Nanobody variants against a KfrA domain protein

The starting design was a 121-residue nanobody directed at a KfrA N-terminal DNA-binding domain-containing protein from Sphingomonadaceae.

Starting design: QWQLVESGGGLVQAGGSLRLSCTASGFTFSRRYMGWYRQTAGNEREWVAFITIEGVKVYADSVEGRFTISRDNAKNTVYLQMNSLKPEDTAVYYCAAVKDEYTVDRSRLYWGQGTPVTVSS

Target: MTDALTPQECLERARMHERLASTTADASARTMHQAMASEFRRRAEAGSSGPAQRPGTPVVEMVQPVQ

Computed backbone of the complex, before any changes:
């Protein structure tokens, strides 16, 4: 089910991926880390400050159990 | 020691669907970020999707809304469901696993052998 990260854990993951994106020379890795950072920041915001979701921003579909 | 074996590739018409599978062995699958990349001849590999140990999924813009990554930790398998396929999706698709802990930037990816996908118009 929910291996749900707290908003604080999501921010830590986002910062980690932002740091990795800024230090890697591999363009493919940079793109992946940027995507991860954006998703973790979105999860942190959804869990902590407001429930507002904007069109075009991916909605997290992680309501089912982790297999 | 680490093995990743992809399957499910083939020839499909545009608009069609394929499901790729990647079975892993030799490491603790449930503790690794898993992903898919693709490569056309003469080009560098392109990231397609990743899934975290918590099940968080991220996609490249070119495939979002059409592809779905998932994992089954009991079977040590990651999947890529590819719908609404386009000729530009034609590539060799590679399964990837992060070698290091997900929080460590020392990571290098392990790759499978690749499974070719051809989308005809």
């Amino acid at each position: 089910m929910t291996d749900a990260l707290t908003p604080q854990e999501c921010l830590e993951r986002a910062r980690m991926h932002e740091r990795l994106a800024s230090t890697t020379a591999d363009a493919s890795a940079r793109t992946m880390h940027q995507a991860m950072a954006s998703e973790f920041r979105r999860r942190a915001e959804a869990g902590s400050s407001g429930p507002a979701q904007r069109p075009g921003t991916p909605v997290v579909e992680m309501v089912q159990p982790v297999q | 020691q680490w093995q990743l074996v992809e399957s499910g590739g083939g020839l499909v018409q545009a608009g069609g669907s394929l499901r790729l599978s990647c079975t892993a062995s030799g490491f603790t699958f449930s503790r690794r970020y898993m992903g898919w990349y693709r490569q056309t001849a003469g080009n560098e590999r392109e990231w397609v999707a990743f899934i975290t140990i918590e099940g968080v999924k991220v996609y490249a813009d070119s495939v979002e809304g059409r592809f779905t990554i998932s994992r089954d930790n009991a079977k040590n398998t990651v999947y890529l469901q590819m719908n609404s396929l386009k000729p530009e999706d034609t590539a060799v698709y590679y399964c990837a696993a992060v070698k290091d802990e997900y929080t460590v930037d020392r990571s290098r990816l392990y790759w499978g052998q690749g499974t070719p996908v051809t989308v005809s118009s």

All structures and effects on binding came from a prediction model, not from experiments. Numbering runs sequentially along each chain, without an antibody scheme.

The binder sat across a largely helical face. Its framework Trp47 and CDR2 residues Phe50, Thr52, Val56 and Val58 covered the target helix from Thr31 to Arg43, including Met32, Ala35, Met36 and Phe40. Target Arg13 formed a salt bridge with binder Glu54 and hydrogen bonds with Tyr33 of CDR1 and Tyr102 of CDR3. Each variant was built on the best design so far, the incumbent, and compared with it.

Variant 1. Thr52 to Ser in CDR2, with Val98 to Glu and Arg108 to Ser in CDR3, was flagged by the model as probably far tighter than the start. Ser52 kept the contact with target Met36, and neither CDR3 position touched the target consistently before or after. Binder Tyr33 gained a hydrogen bond to target His17, while Trp47 lost its backbone bond to target Ser28. No change could be credited alone, and all three were carried forward.

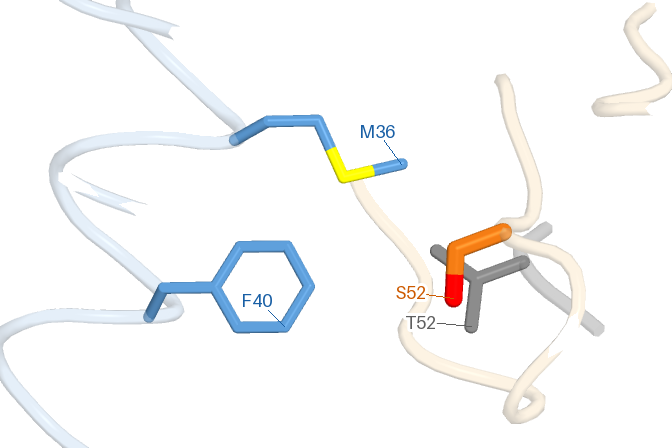
Thr52 to Ser, with the old side chain in gray, the new in orange, and target Met36 and Phe40 in blue. Throughout, dashed lines are the polar contacts of just the one model drawn; the text follows the consensus of the predictions, so the two can differ.

Variant 2. Asp105 to Tyr in the binder's CDR3 weakened predicted binding and was dropped. Aspartate had hydrogen-bonded to target Thr24 while lying near the like-charged Asp26. Tyrosine instead made a backbone hydrogen bond to target Thr23. Removing the repulsion apparently did not repay the lost contacts.

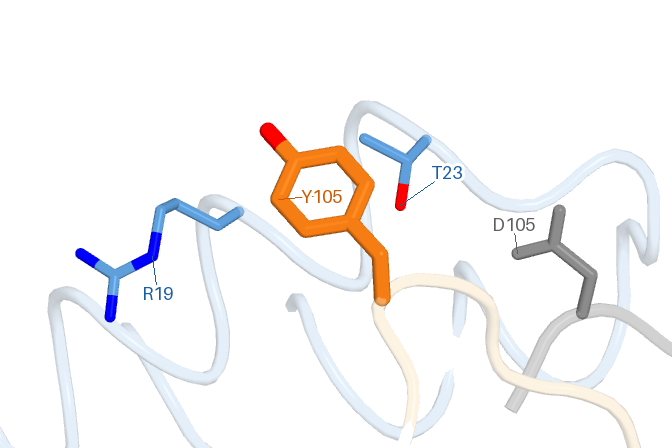
Asp105 to Tyr near target Arg19 and Thr23, with the old binder laid onto the new pose.

Variant 3. According to the model, Tyr33 to Val in CDR1 likely enhanced binding. Valine gave up hydrogen bonds to target Arg13 and His17, kept Met36 and added Met32. Binder Phe50, Ser52 and Glu98 also reached target Ala35, Phe40 and His33, respectively, suggesting that a smaller nonpolar side chain let the helix settle closer. This became the incumbent.

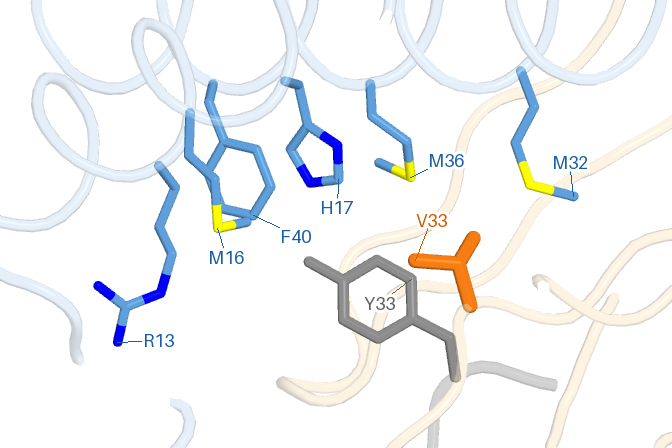
Tyr33 to Val among target Arg13, His17, Met32 and Met36.

Variant 4. Carrying Phe50 to Tyr in CDR2, the binder was expected to attach far less firmly. The ring still lay against target Thr31, Met32 and Ala35, and added a hydrogen bond to the Met32 backbone. However, binder Val33 lost target Met36, and Glu98 lost target His33. Burying a hydroxyl may have cost more than the bond returned, and Phe50 stayed.

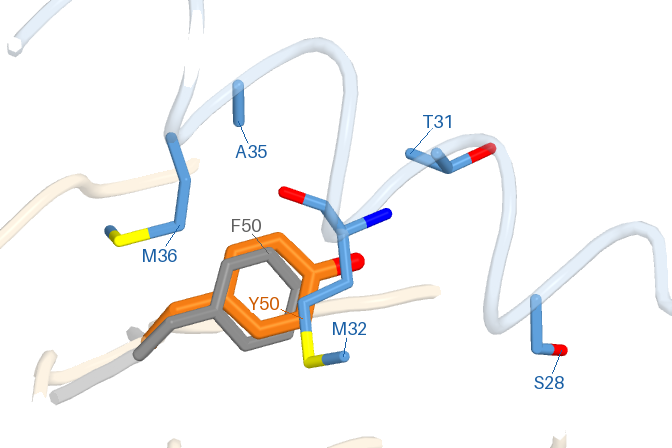
Phe50 to Tyr beside target Thr31, Met32 and Ala35.

Variant 5. Predicted affinity for the Glu54 to Val variant fell sharply. The CDR2 glutamate had touched target Leu5 and paired with Arg13, and without it the model could not place the binder reliably. The salt bridge seemed to be an anchor, and Glu54 was kept.

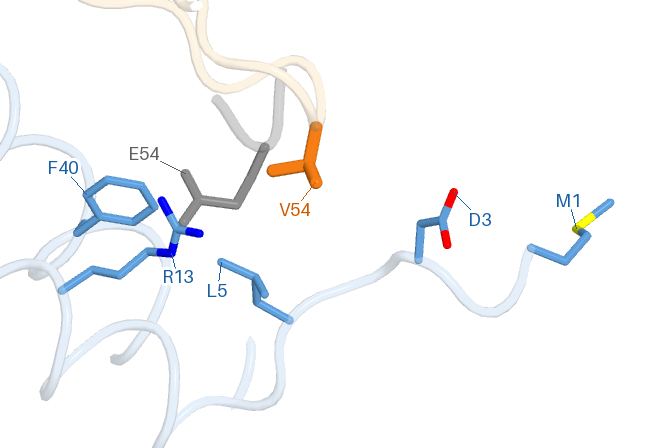
Glu54 to Val near target Asp3, Leu5 and Arg13.

Variant 6. Glu98 to Asn in CDR3 was flagged in the prediction as probably far looser than the incumbent. The shorter, neutral side chain lost target His33 and the binder moved, separating its Val33 from target Met32 and Met36 and breaking the hydrogen bond from framework Tyr37 to the target's Ser28 backbone. Glutamate stayed, its reach or charge probably helping to set the orientation.

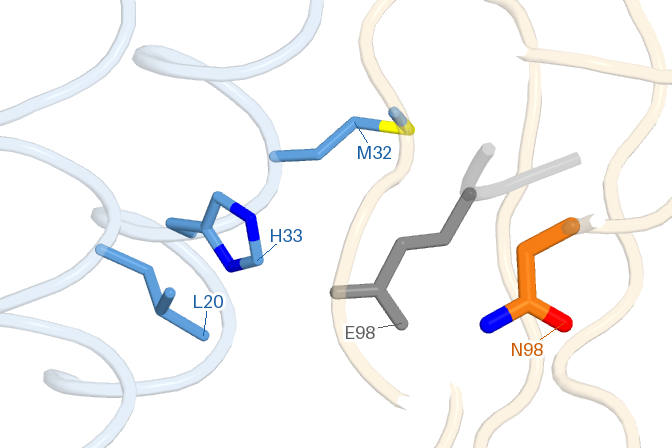
Glu98 to Asn near target Leu20, Met32 and His33.

Variant 7. Phe50 to Trp in CDR2, with Val104 to Leu and Ser108 to Ile in CDR3, greatly weakened modelled binding. Phe50 had covered target Thr31, Met32 and Ala35, Val104 had grazed target Arg19, and Ser108 had met target Asp26. No dependable complex emerged, and the set was discarded. Crowding was plausible, but could not be traced to one change.

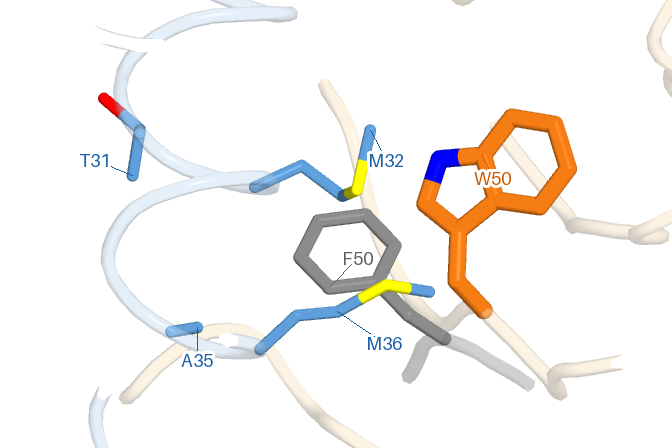
Phe50 to Trp beside target Thr31, Met32, Ala35 and Met36.

Variant 8. By the model's account, Leu109 to Phe in CDR3 likely diminished binding. The ring retained leucine's contacts with target Ser28, Ala29 and Met32, but the backbone hydrogen bond to Asp26 disappeared, as did contacts elsewhere with target His33, Met36 and Phe40. The extra bulk may have disturbed the fit, and Leu109 remained.

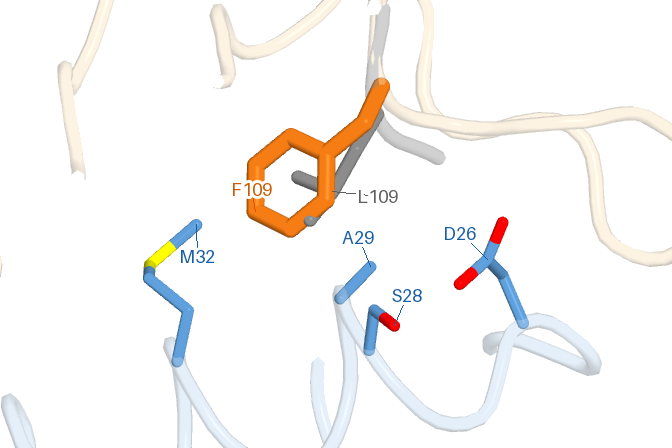
Leu109 to Phe among target Asp26, Ser28, Ala29 and Met32.

Variant 9. With Val58 to Arg in CDR2, the binder was predicted to hold much less firmly. Valine had rested against target Ala35, Met36 and Glu39, whereas arginine left the placement uncertain. Although it might have paired with Glu39, a long, charged side chain apparently suited this partly nonpolar spot poorly. Val58 stayed.

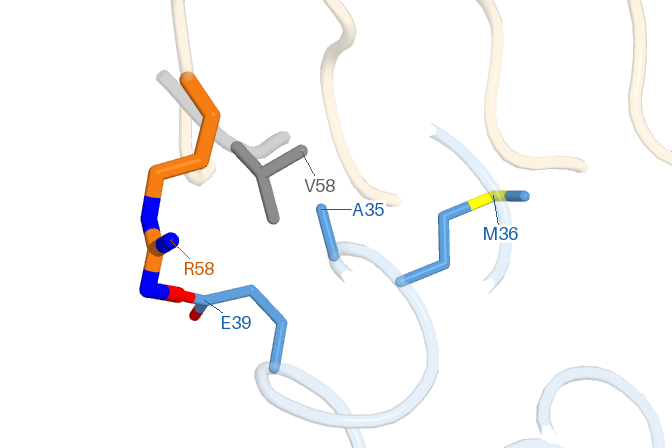
Val58 to Arg beside target Ala35, Met36 and Glu39.

Variant 10. Computed affinity for the Ser108 to Asn variant dropped steeply, so serine was kept. This CDR3 position lost target Asp26, and binder Val33 lost target Met36, although Tyr102 gained a contact with target Arg13. These modest differences did not explain so large a fall.

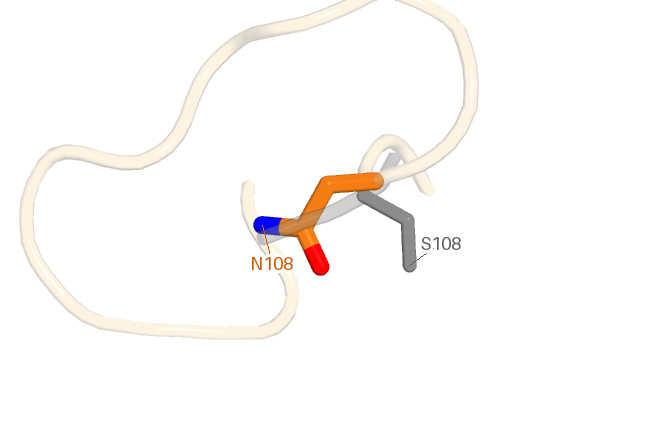
Ser108 to Asn, with the old binder laid onto the new pose and no target residue close enough to draw.

Variant 11. Ser52 to Trp in CDR2 was flagged by the model as probably much looser than the incumbent, and was dropped. Serine had fitted against target Met36 and Phe40. With tryptophan no convincing arrangement was found, presumably because the indole had too little room.

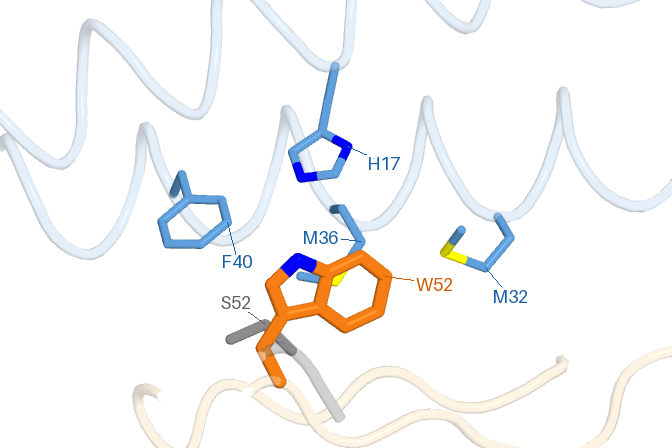
Ser52 to Trp among target His17, Met32, Met36 and Phe40.

Variant 12. Ser52 to Thr, restoring the binder's starting residue, greatly weakened predicted binding. Threonine kept target Met36 but lost Phe40. The binder repositioned, losing its Val33 contacts with both target methionines and its Tyr37 bond to target Ser28. Even one extra methyl group seemed too much in this background, and Ser52 stayed.

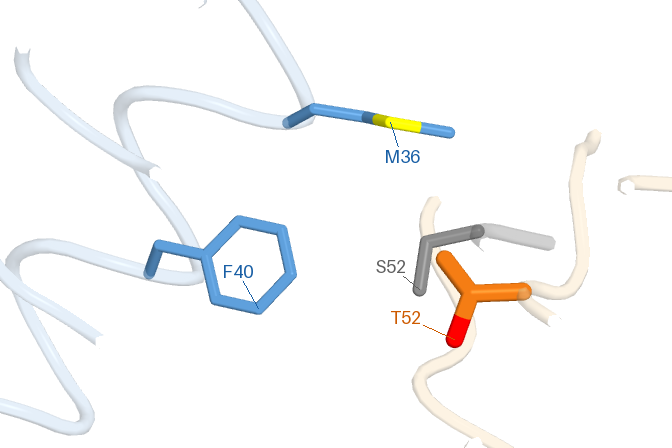
Ser52 to Thr beside target Met36 and Phe40.

Variant 13. From what the model said, Val56 to Gln in CDR2 likely diminished binding severely. Valine had leaned on target Phe40 and Arg43, while glutamine yielded no trustworthy placement. A longer, polar side chain was probably a poor partner for the aromatic ring, and valine was retained.

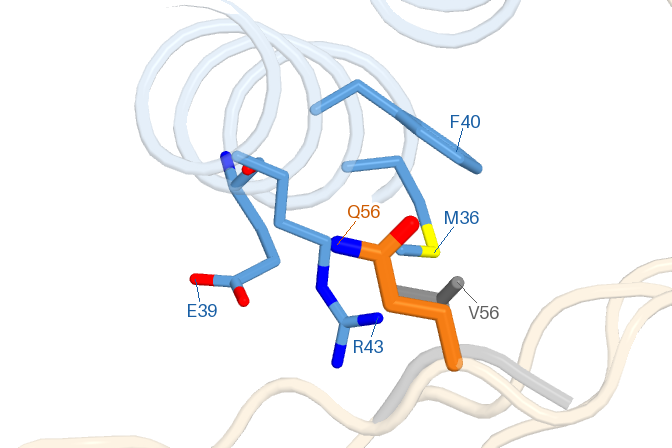
Val56 to Gln near target Phe40 and Arg43, with the variant laid onto the earlier design's pose.

Variant 14. Carrying Lys99 to Arg in CDR3, the binder was expected to attach more firmly. Both residues are positively charged and neither made lasting contact with the target, so the contacts did not explain the gain. This became the incumbent.

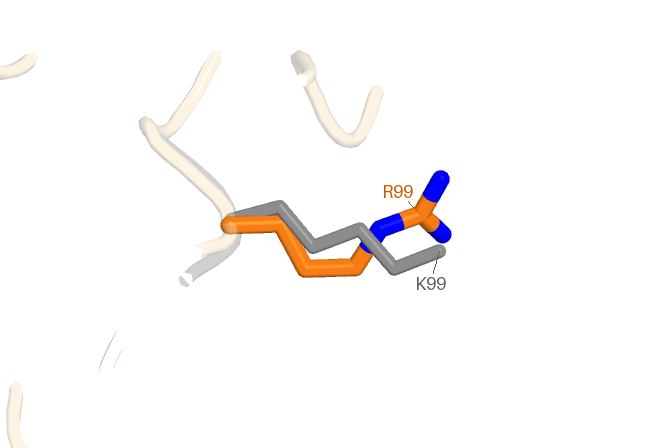
Lys99 to Arg, with no target residue close enough to draw.

Variant 15. Predicted affinity for the variant combining Val33 to Tyr, Ser52 to Thr and Glu98 to Val went far down. These changes restored one starting residue in each CDR. Tyr33 traded target Met32 for a hydrogen bond to Arg13, Thr52 traded target Phe40 for Met36, and Val98 lost target Met32 and His33. The binder moved, and its Tyr37 released target Ser28. The changes' separate shares were unresolved, and none was kept.

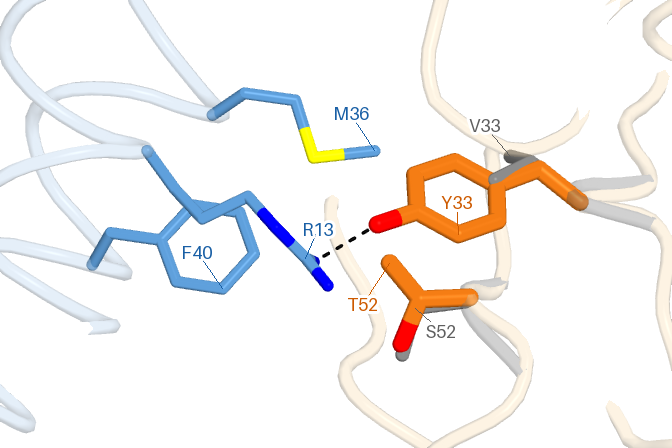
Val33 to Tyr and Ser52 to Thr near target Arg13, Met36 and Phe40, with the old binder laid onto the new pose.

Variant 16. Arg106 to Asn, Ser107 to Gly and Ser108 to Arg in CDR3 were together flagged as probably indistinguishable from the incumbent in predicted binding. Where Arg106 had only brushed the target, Asn106 made backbone hydrogen bonds along its Thr24 to Asp26 loop. Gly107 gave up serine's bonds to target Thr24 and His33, Arg108 still touched target Asp26, and binder Leu109 lost its bond to that residue. Gains and losses appeared to cancel, and the incumbent stood.

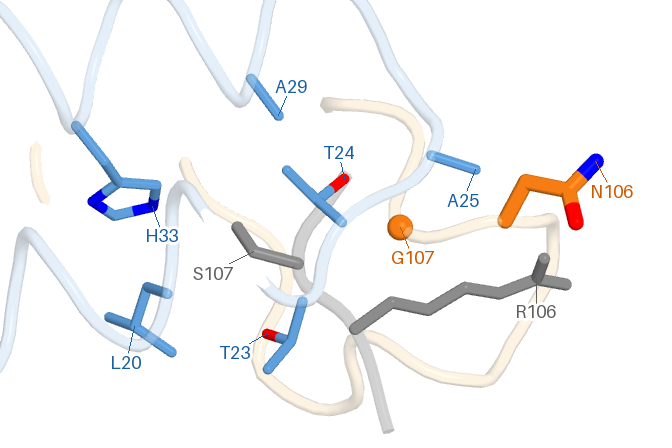
Ser107 to Gly and Arg106 to Asn near target Thr23, Thr24, Ala25 and His33.

Variant 17. Ser107 to Asp in the binder's CDR3 left modelled binding about as it was and was not adopted. Serine had touched target Leu20 and bonded to Thr24 and His33, whereas aspartate merely rested on Thr24. Binder Ser108 and Leu109 lost their links to target Asp26, while Ser52 regained target Met36. These particular CDR3 hydrogen bonds seemed dispensable.

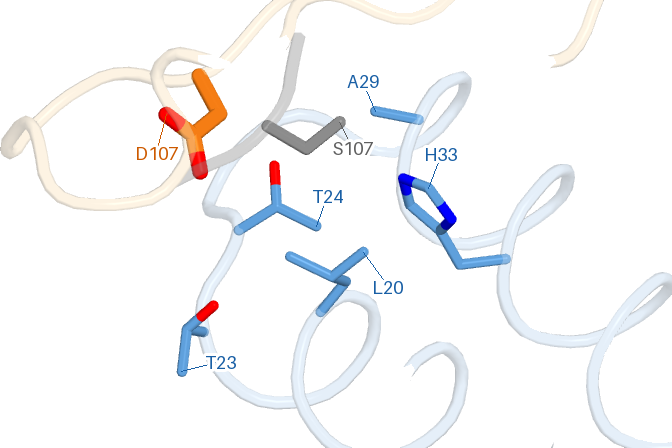
Ser107 to Asp near target Leu20, Thr24 and His33.

The best design overall was variant 14: QWQLVESGGGLVQAGGSLRLSCTASGFTFSRRVMGWYRQTAGNEREWVAFISIEGVKVYADSVEGRFTISRDNAKNTVYLQMNSLKPEDTAVYYCAAERDEYTVDRSSLYWGQGTPVTVSS

It carried Tyr33 to Val, Thr52 to Ser, Val98 to Glu, Lys99 to Arg and Arg108 to Ser. Its predicted binding was far better than the start's, with a confidently modelled interface.

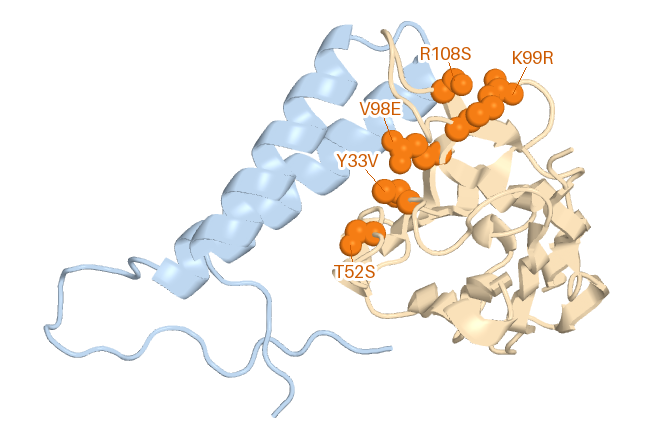
The final complex, with the target in pale blue, the binder in pale orange and side chains that differ from the start as orange spheres.

For this target, the predictions favored a close, mostly nonpolar fit along the helix bearing Met32, Ala35, Met36 and Phe40. On the binder, that meant compact valines at 33, 56 and 58, a small serine at 52, phenylalanine at 50 and leucine at 109, supported by framework Tyr37, Trp47 and Trp111, which were never varied. Two binder glutamates completed the interface: Glu54 paired with target Arg13, and Glu98 lay against target Met32 and His33. Arginine was preferred to lysine at binder position 99, and serine to asparagine at 108, for unclear reasons, while positions 106 to 108 tolerated some other changes.

The predictions disfavored added bulk at binder positions 33, 52 and 109, polar or charged replacements at 50, 56 and 58, and the tested replacements of the acids at 54, 98 and 105. Snug packing against the helix generally appeared to count for more than an extra hydrogen bond.